User: The target is the bacterial bacillithiol system redox-active protein YtxJ.

Target sequence: MMDWVCYDRNVPATLTPLRSVAELDEALAQSAENPLLLFKHSVECGTSLMALDELKRHLEDASDAVLYRLITVQTEREVSDTTVTRLGVPHRSPQVILVRAGEAVWNASHLQITAEALRAAELSHI

Starting minibinder sequence: SMEARTRAMARELKEELEVEDEIKRQLAEAERAAAAGSGAGRARVKELRKQNRALSKHMKGKWKEIRRLAAENGLSLTDLFAPN

Modelled complex:
């Protein structure tokens, strides 16, 4: 009955975890050539699960040119905090941040994270 | 109308998100007290986690219904949840 799960075992393979600041900095550097979408989520809440479902829907038709990376706030708190200092986007959870050439060009949080919004942002900023 | 009903549900979900944020804030406070050895803090953590799970389940159910209703009625989820 209790299969409400806010865990990364339901995370698609195309959404690659970032586990260190070095990995975040590498992804930010790669964003000069391939746009980067960062997904910050919390394993404690249903809003993160709703946002993950929306991201999964988006990923069904997503461009191969976009890099998708996951930051789990509870276990990767330093990585999550570093996104704020590197990108200047105030922390939210769940949150998506679209990055080009090391700069945030769009973000959304909580209930604004919809497959429609993700598609529109990529079309507008890529 | 179903559109008006769907929009009301979306407003309710937005308000419930604020309740979830407050529960999370109180949980962080209770977790500090429990870590400092407070038995009252440990009891508070247990109760807040129970409340958070119940709210999260409720919100997920409401989200699924809103998505279904929006699809059936040609409503955009982006518009329903746009910032004010």

All structures and outcomes here come from computational prediction, with nothing measured in an experiment.

What happens with E to D at position 20 and R to N at position 67 of the binder?

Expert: Predicted affinity decreases. In the starting binder, E20 on helix 1 only grazes the target's C45, G46 and T47. R67 on helix 2 forms a salt bridge with target E54 and lies against target R57, despite their like charges. The variant cannot be placed reliably on the target. Neutral asparagine cannot keep the salt bridge, a plausible cost, though either mutation could be responsible.

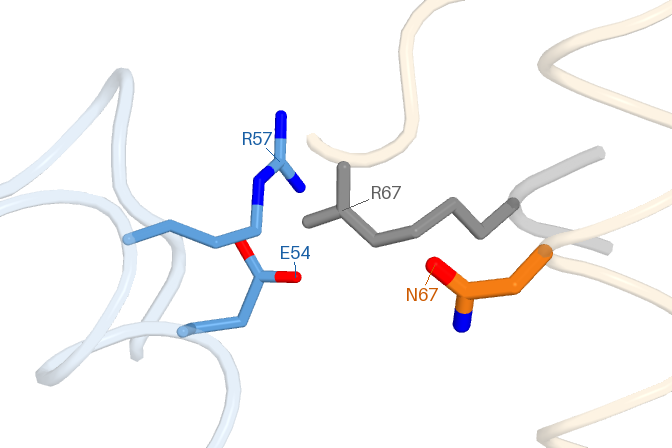
R to N at position 67 near target E54 and R57, with the old side chain gray, the new one orange and target residues blue. In every panel, a dashed line is a polar contact in that particular model; the text counts only contacts that most of the models share.

User: What about E to Q at position 20, again with R to N at position 67?

Expert: This pair is also predicted to impair binding, and its placement is uncertain. Glutamine keeps the length of binder E20 but removes its charge, whereas aspartate does the reverse. Suspicion falls on the shared loss of R67 and its salt bridge to target E54, although neither design isolates it.

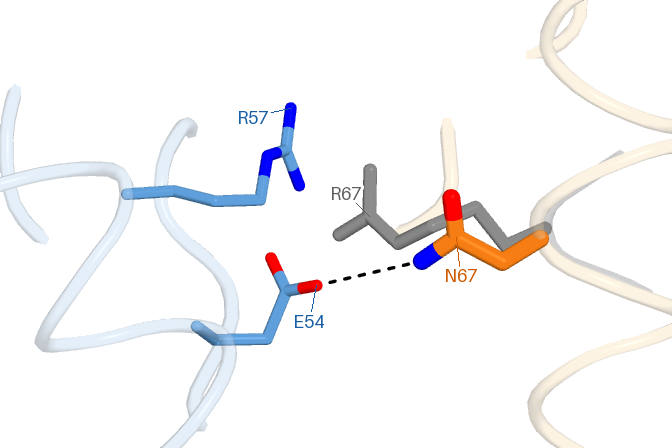
R to N at position 67, beside target E54 and R57.

User: How does L to Y at position 13 fare?

Expert: The modelled interaction gets weaker. Binder L13, on helix 1, makes a hydrophobic contact with L111 in a target loop. No dependable arrangement emerges for tyrosine, whose larger ring and polar hydroxyl may fit poorly where leucine sits.

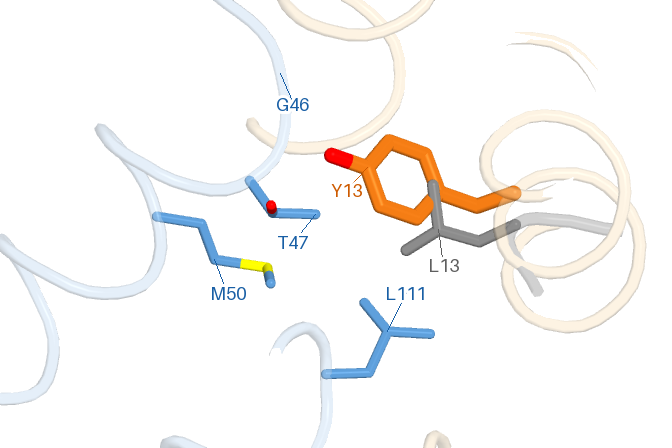
L to Y at position 13, with target G46, T47, M50 and L111.

User: And K to R at position 14 with E to D at position 20?

Expert: Predicted affinity is essentially unchanged. On helix 1, either positive side chain at position 14 only brushes target L111. The shorter D20 stays marginally in touch with target C45 and G46 but no longer reaches T47, and binder L13 loses its packing against target L111. Neither mutation is carried forward.

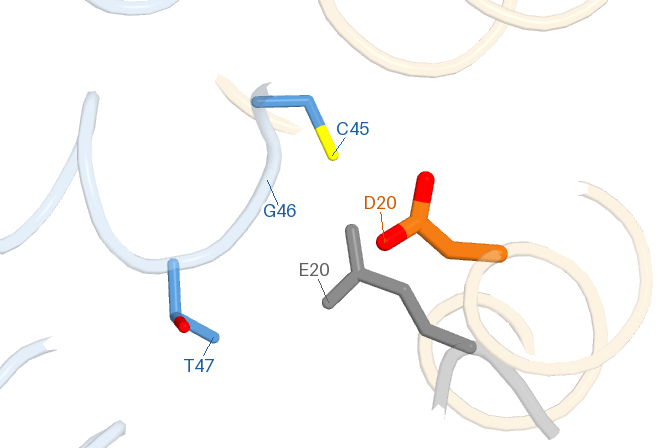
E to D at position 20, near target C45, G46 and T47.

User: What comes of K to T at position 60 and R to K at position 67?

Expert: The modelled interaction stays about as strong, so the start remains the best design so far. On helix 2, K60 skims target M50, and threonine skims both G46 and M50. Binder K67 keeps the salt bridge to target E54 and stays near target R57 without packing against it. Binder L77 also loses its packing on target T114. The result suggests that lysine can supply the useful charge at position 67.

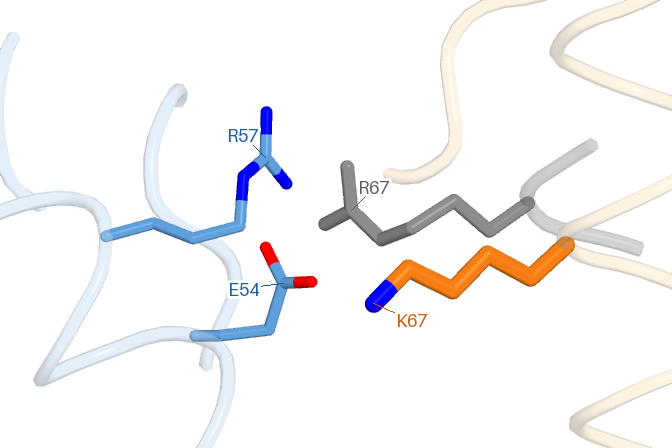
R to K at position 67, with target E54 and R57.

User: Suppose R to K at position 67 comes with T to K at position 78?

Expert: That gives a predicted loss. Binder T78, on helix 3, hydrogen bonds to target T114, and a long, charged lysine may be unable to replace that short polar link. The variant has no trustworthy placement, but since K67 is tolerated in the previous design, position 78 is the likelier cause.

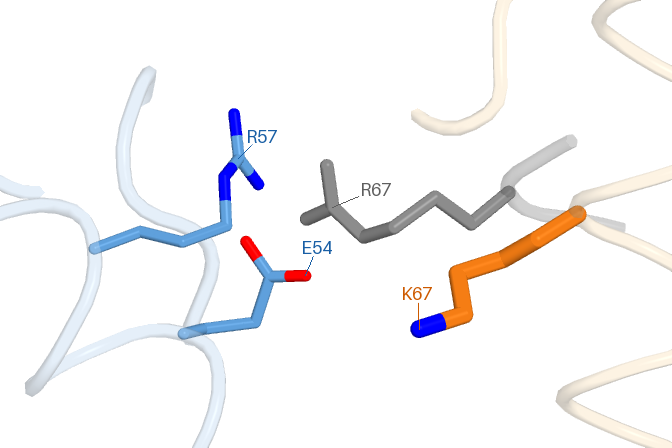
R to K at position 67, shown against target E54 and R57.

User: What does W to N at position 63 do?

Expert: It is expected to reduce affinity. From binder helix 2, W63 rests against target M50, E54, L111 and T114, spanning helix and loop residues. The new contacts are uncertain, but a small polar asparagine probably cannot cover the surface that the broad aromatic ring does.

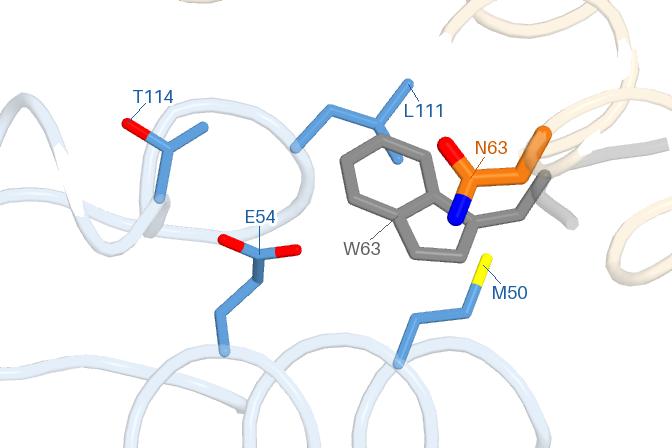
W to N at position 63, among target M50, E54, L111 and T114.

User: And F to R at position 81?

Expert: Predicted affinity falls. F81 on binder helix 3 lays its ring against target L111, while its backbone hydrogen bonds to target Q112. The arginine variant cannot be positioned with confidence. Any residue could in principle offer that backbone, so the likely cost is exchanging a hydrophobic ring for a charge beside L111.

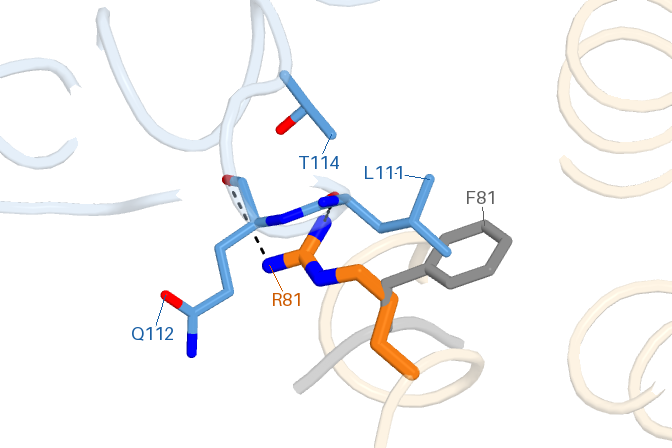
F to R at position 81, near target L111, Q112 and T114.

User: How about L to D at position 13?

Expert: This mutation is predicted to impair binding, and it leaves no reliable picture of the complex. Aspartate is short and charged, and burying it against target L111 would mean stripping away its water. Together with the tyrosine result, this suggests that binder position 13 prefers a medium-sized nonpolar side chain.

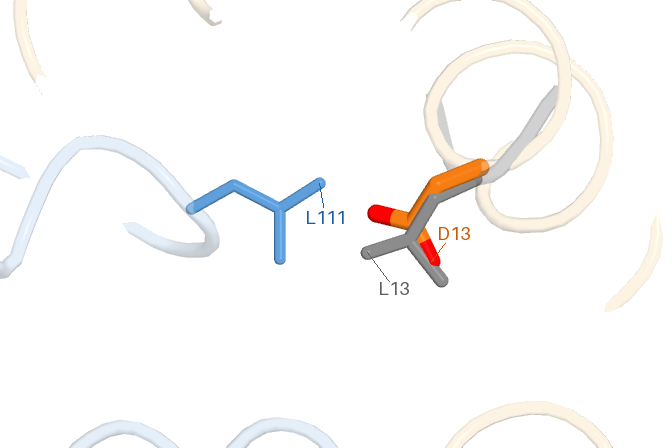
L to D at position 13 beside target L111, with the variant laid onto the earlier design's pose.

User: What follows from D to E at position 21 and W to Y at position 63?

Expert: Predicted affinity increases. On helix 1, D21 has no consistent partner, whereas the longer glutamate lies against target H110 and hydrogen bonds to it. Binder Y63 keeps aromatic packing with target M50 and L111, gives up T114, and hydrogen bonds to target E54.

Elsewhere, binder K24 gains a hydrogen bond to the backbone of target S93, and binder R67 a salt bridge with target D53, while binder P83 loses its packing on target Q112. Either mutation could drive the gain, and both are carried forward in the best design so far.

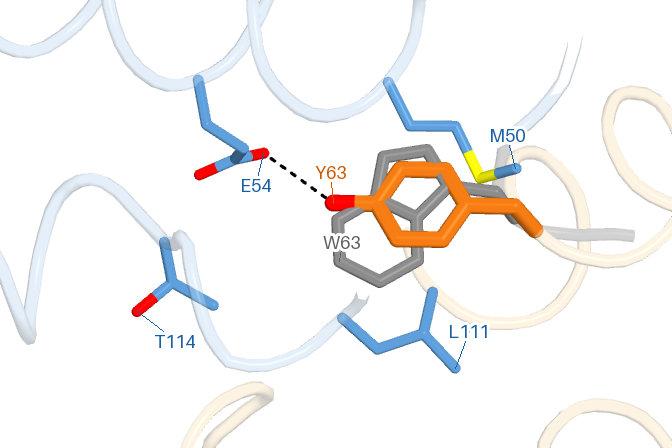
W to Y at position 63, with target M50, E54, L111 and T114.

User: On that background, what does R to L at position 53 do?

Expert: There is no appreciable predicted change. Neither arginine nor leucine at this helix 2 position makes lasting contact with the target, which may be why such different chemistry matters so little. The binder keeps R53.

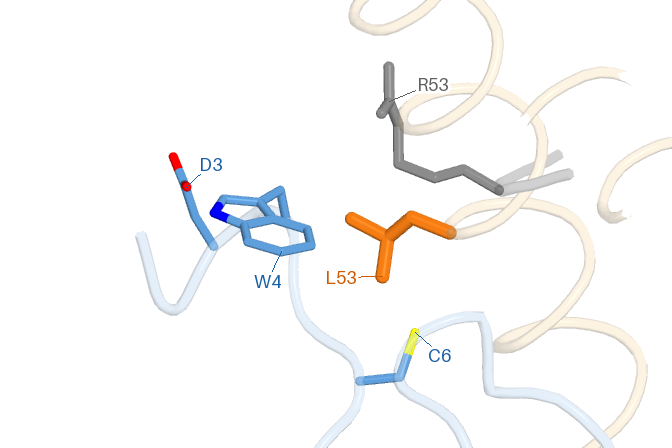
R to L at binder position 53, with target D3, W4 and C6.

User: And M to S at position 59?

Expert: Predicted affinity holds about level, and the mutation is not kept. M59 on helix 2 has only glancing contact with target T47 and M50, and serine still brushes M50. Binder L17 loses its packing against target H110, and binder E20 its hydrogen bond to target T47, apparently at little cost.

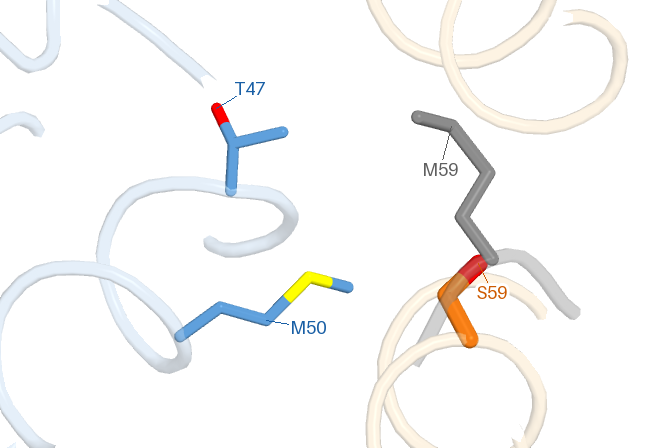
M to S at position 59, near target T47 and M50.

User: What about K to N at position 24 with F to I at position 81?

Expert: The modelled interaction weakens. K24 on binder helix 1 lies along target E44 and hydrogen bonds to the backbone of target S93, while binder F81 covers target L111. Asparagine may be too short, and branched isoleucine may be a poor substitute for a flat ring. The variant's contacts are unresolved, and the two effects cannot be separated.

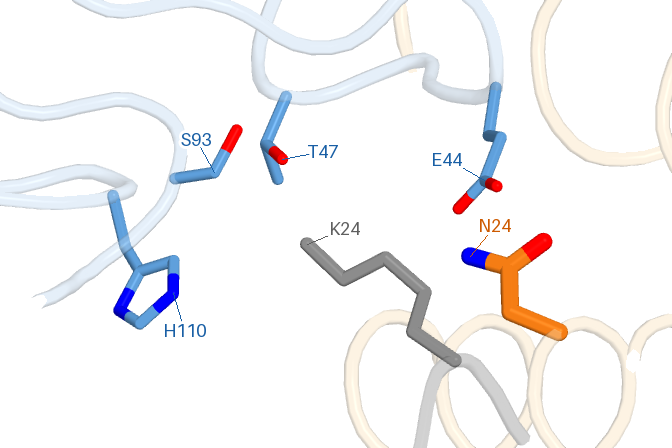
K to N at position 24, with target E44, T47, S93 and H110.

User: How do L to K at position 13 and N to K at position 52 fare?

Expert: They bring a large predicted loss, with no reliable placement on the target. In the best design so far, L13 sits against target L111, while N52 on helix 2 scarcely meets target E44. A charge at position 13 probably spoils the hydrophobic contact, consistent with the aspartate result, though K52 may add to the damage.

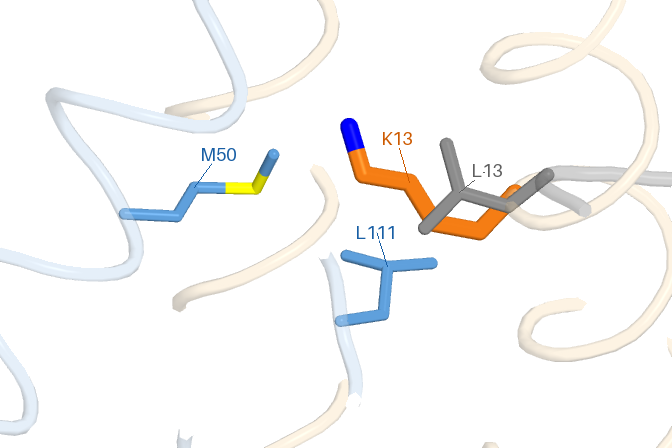
L to K at position 13, beside target M50 and L111.

User: What happens with L to V at position 17 and E to H at position 21?

Expert: The pair is expected to enhance affinity. On helix 1, L17 contacts target H110 and L111, and the smaller valine keeps only L111. Binder H21 rests against target H110 without glutamate's hydrogen bond, and binder K24 loses its bond to the backbone of target S93. These contacts do not readily explain the gain, although valine and a histidine ring may fit this loop better together. Both mutations join the best design so far.

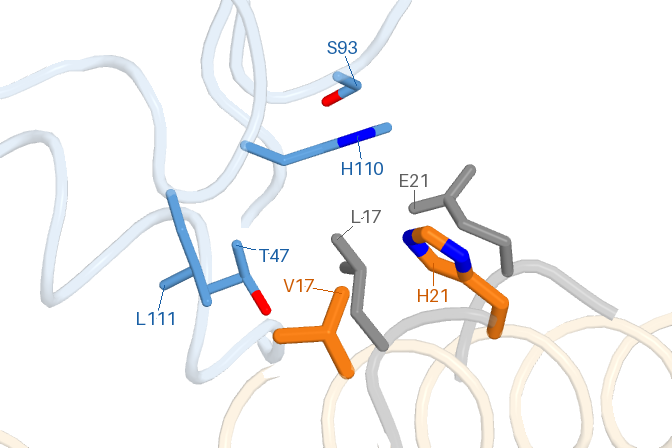
L to V at position 17 and E to H at position 21, with target T47, S93, H110 and L111.

User: And E to Q at position 20 with H to E at position 21?

Expert: Modelled binding is much the same, so E20 and H21 stay. Binder E20 hydrogen bonds to target T47 and to the backbone of G46 and T47; glutamine keeps the G46 bond and packs there. Binder E21 only skirts target S93 and H110. Meanwhile, binder V17 gains contact with target H110, and binder E31 comes near the like-charged target E44. The contacts alone do not show why these changes even out.

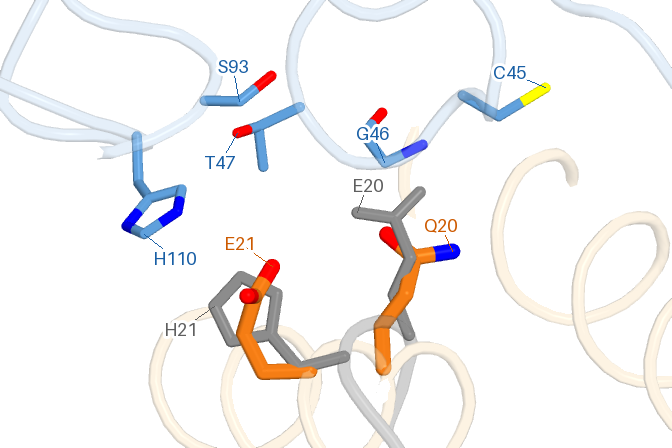
E to Q at position 20 and H to E at position 21, with target C45, G46, T47, S93 and H110.

User: What is the effect of M to L at position 59 and L to R at position 77?

Expert: Predicted affinity decreases sharply. In the best design so far, M59 packs against target M50, which leucine hardly reaches. On helix 3, L77 lightly touches target E54, T114 and E116; arginine forms a salt bridge with E54 but approaches the positive target R57. Binder K24 regains its bond to the backbone of target S93.

Repulsion or competition with binder R67 for E54 might outweigh the new bonds. The earlier tolerance of serine at position 59 also points toward R77, but that background differs, so the cause remains open.

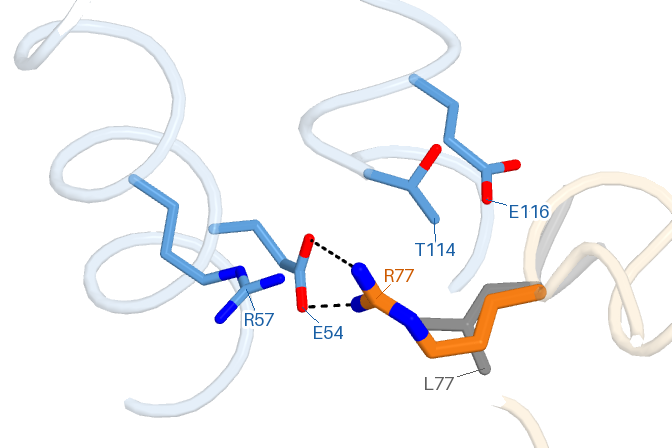
L to R at position 77, among target E54, R57, T114 and E116.

User: What does K to Y at position 60 do?

Expert: The modelled interaction gets much stronger. K60 on helix 2 has no stable target contact here, whereas tyrosine packs against L49 and D53 on the target helix and hydrogen bonds to D53. Binder Y63 also gains packing on target D53. This single mutation accounts for the gain and is kept. Its ring and hydroxyl likely suit the mixed nonpolar and acidic patch, which flexible lysine and, earlier, short threonine leave unused.

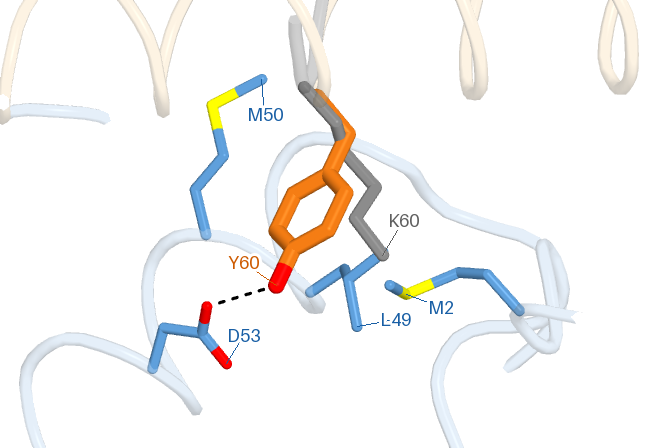
K to Y at position 60, with target M2, L49, M50 and D53.

User: Which design is best overall, and what does this target want from a binder?

Expert: The best design carries L to V at position 17, D to H at position 21, K to Y at position 60 and W to Y at position 63. Its predicted affinity is far above that of the start, and its interface is modelled with confidence.

Final sequence: SMEARTRAMARELKEEVEVEHEIKRQLAEAERAAAAGSGAGRARVKELRKQNRALSKHMYGKYKEIRRLAAENGLSLTDLFAPN

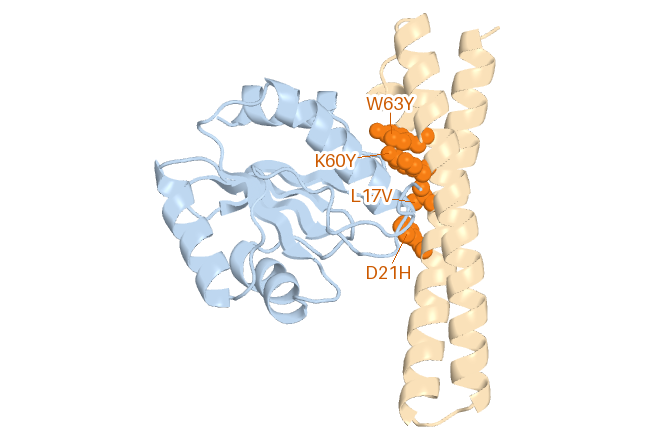
The whole final complex, with the target pale blue, the binder pale orange and side chains that differ from the start as orange spheres.

The predictions favor hydrophobic cover for target L111, supplied by binder L13, V17 and F81. Along the target helix bearing L49, M50, D53 and E54, they favor aromatic side chains that can also hydrogen bond, with tyrosine at binder positions 60 and 63. Position 60 has the clearest support. A positive side chain at binder position 67 appears to suit the same acidic residues.

Polar contacts complete the modelled interface. Binder E20 bonds to target G46 and T47, binder H21 both packs and bonds with target H110 in the final complex, and binder T78 bonds to target T114 and E116.

The predictions argue against a charge or tyrosine at binder position 13, a small polar residue at 63 and arginine at 81. With less certainty, because they come in pairs of mutations, they also disfavor asparagine at 24 or 67, arginine at 77, lysine at 78 and isoleucine at 81.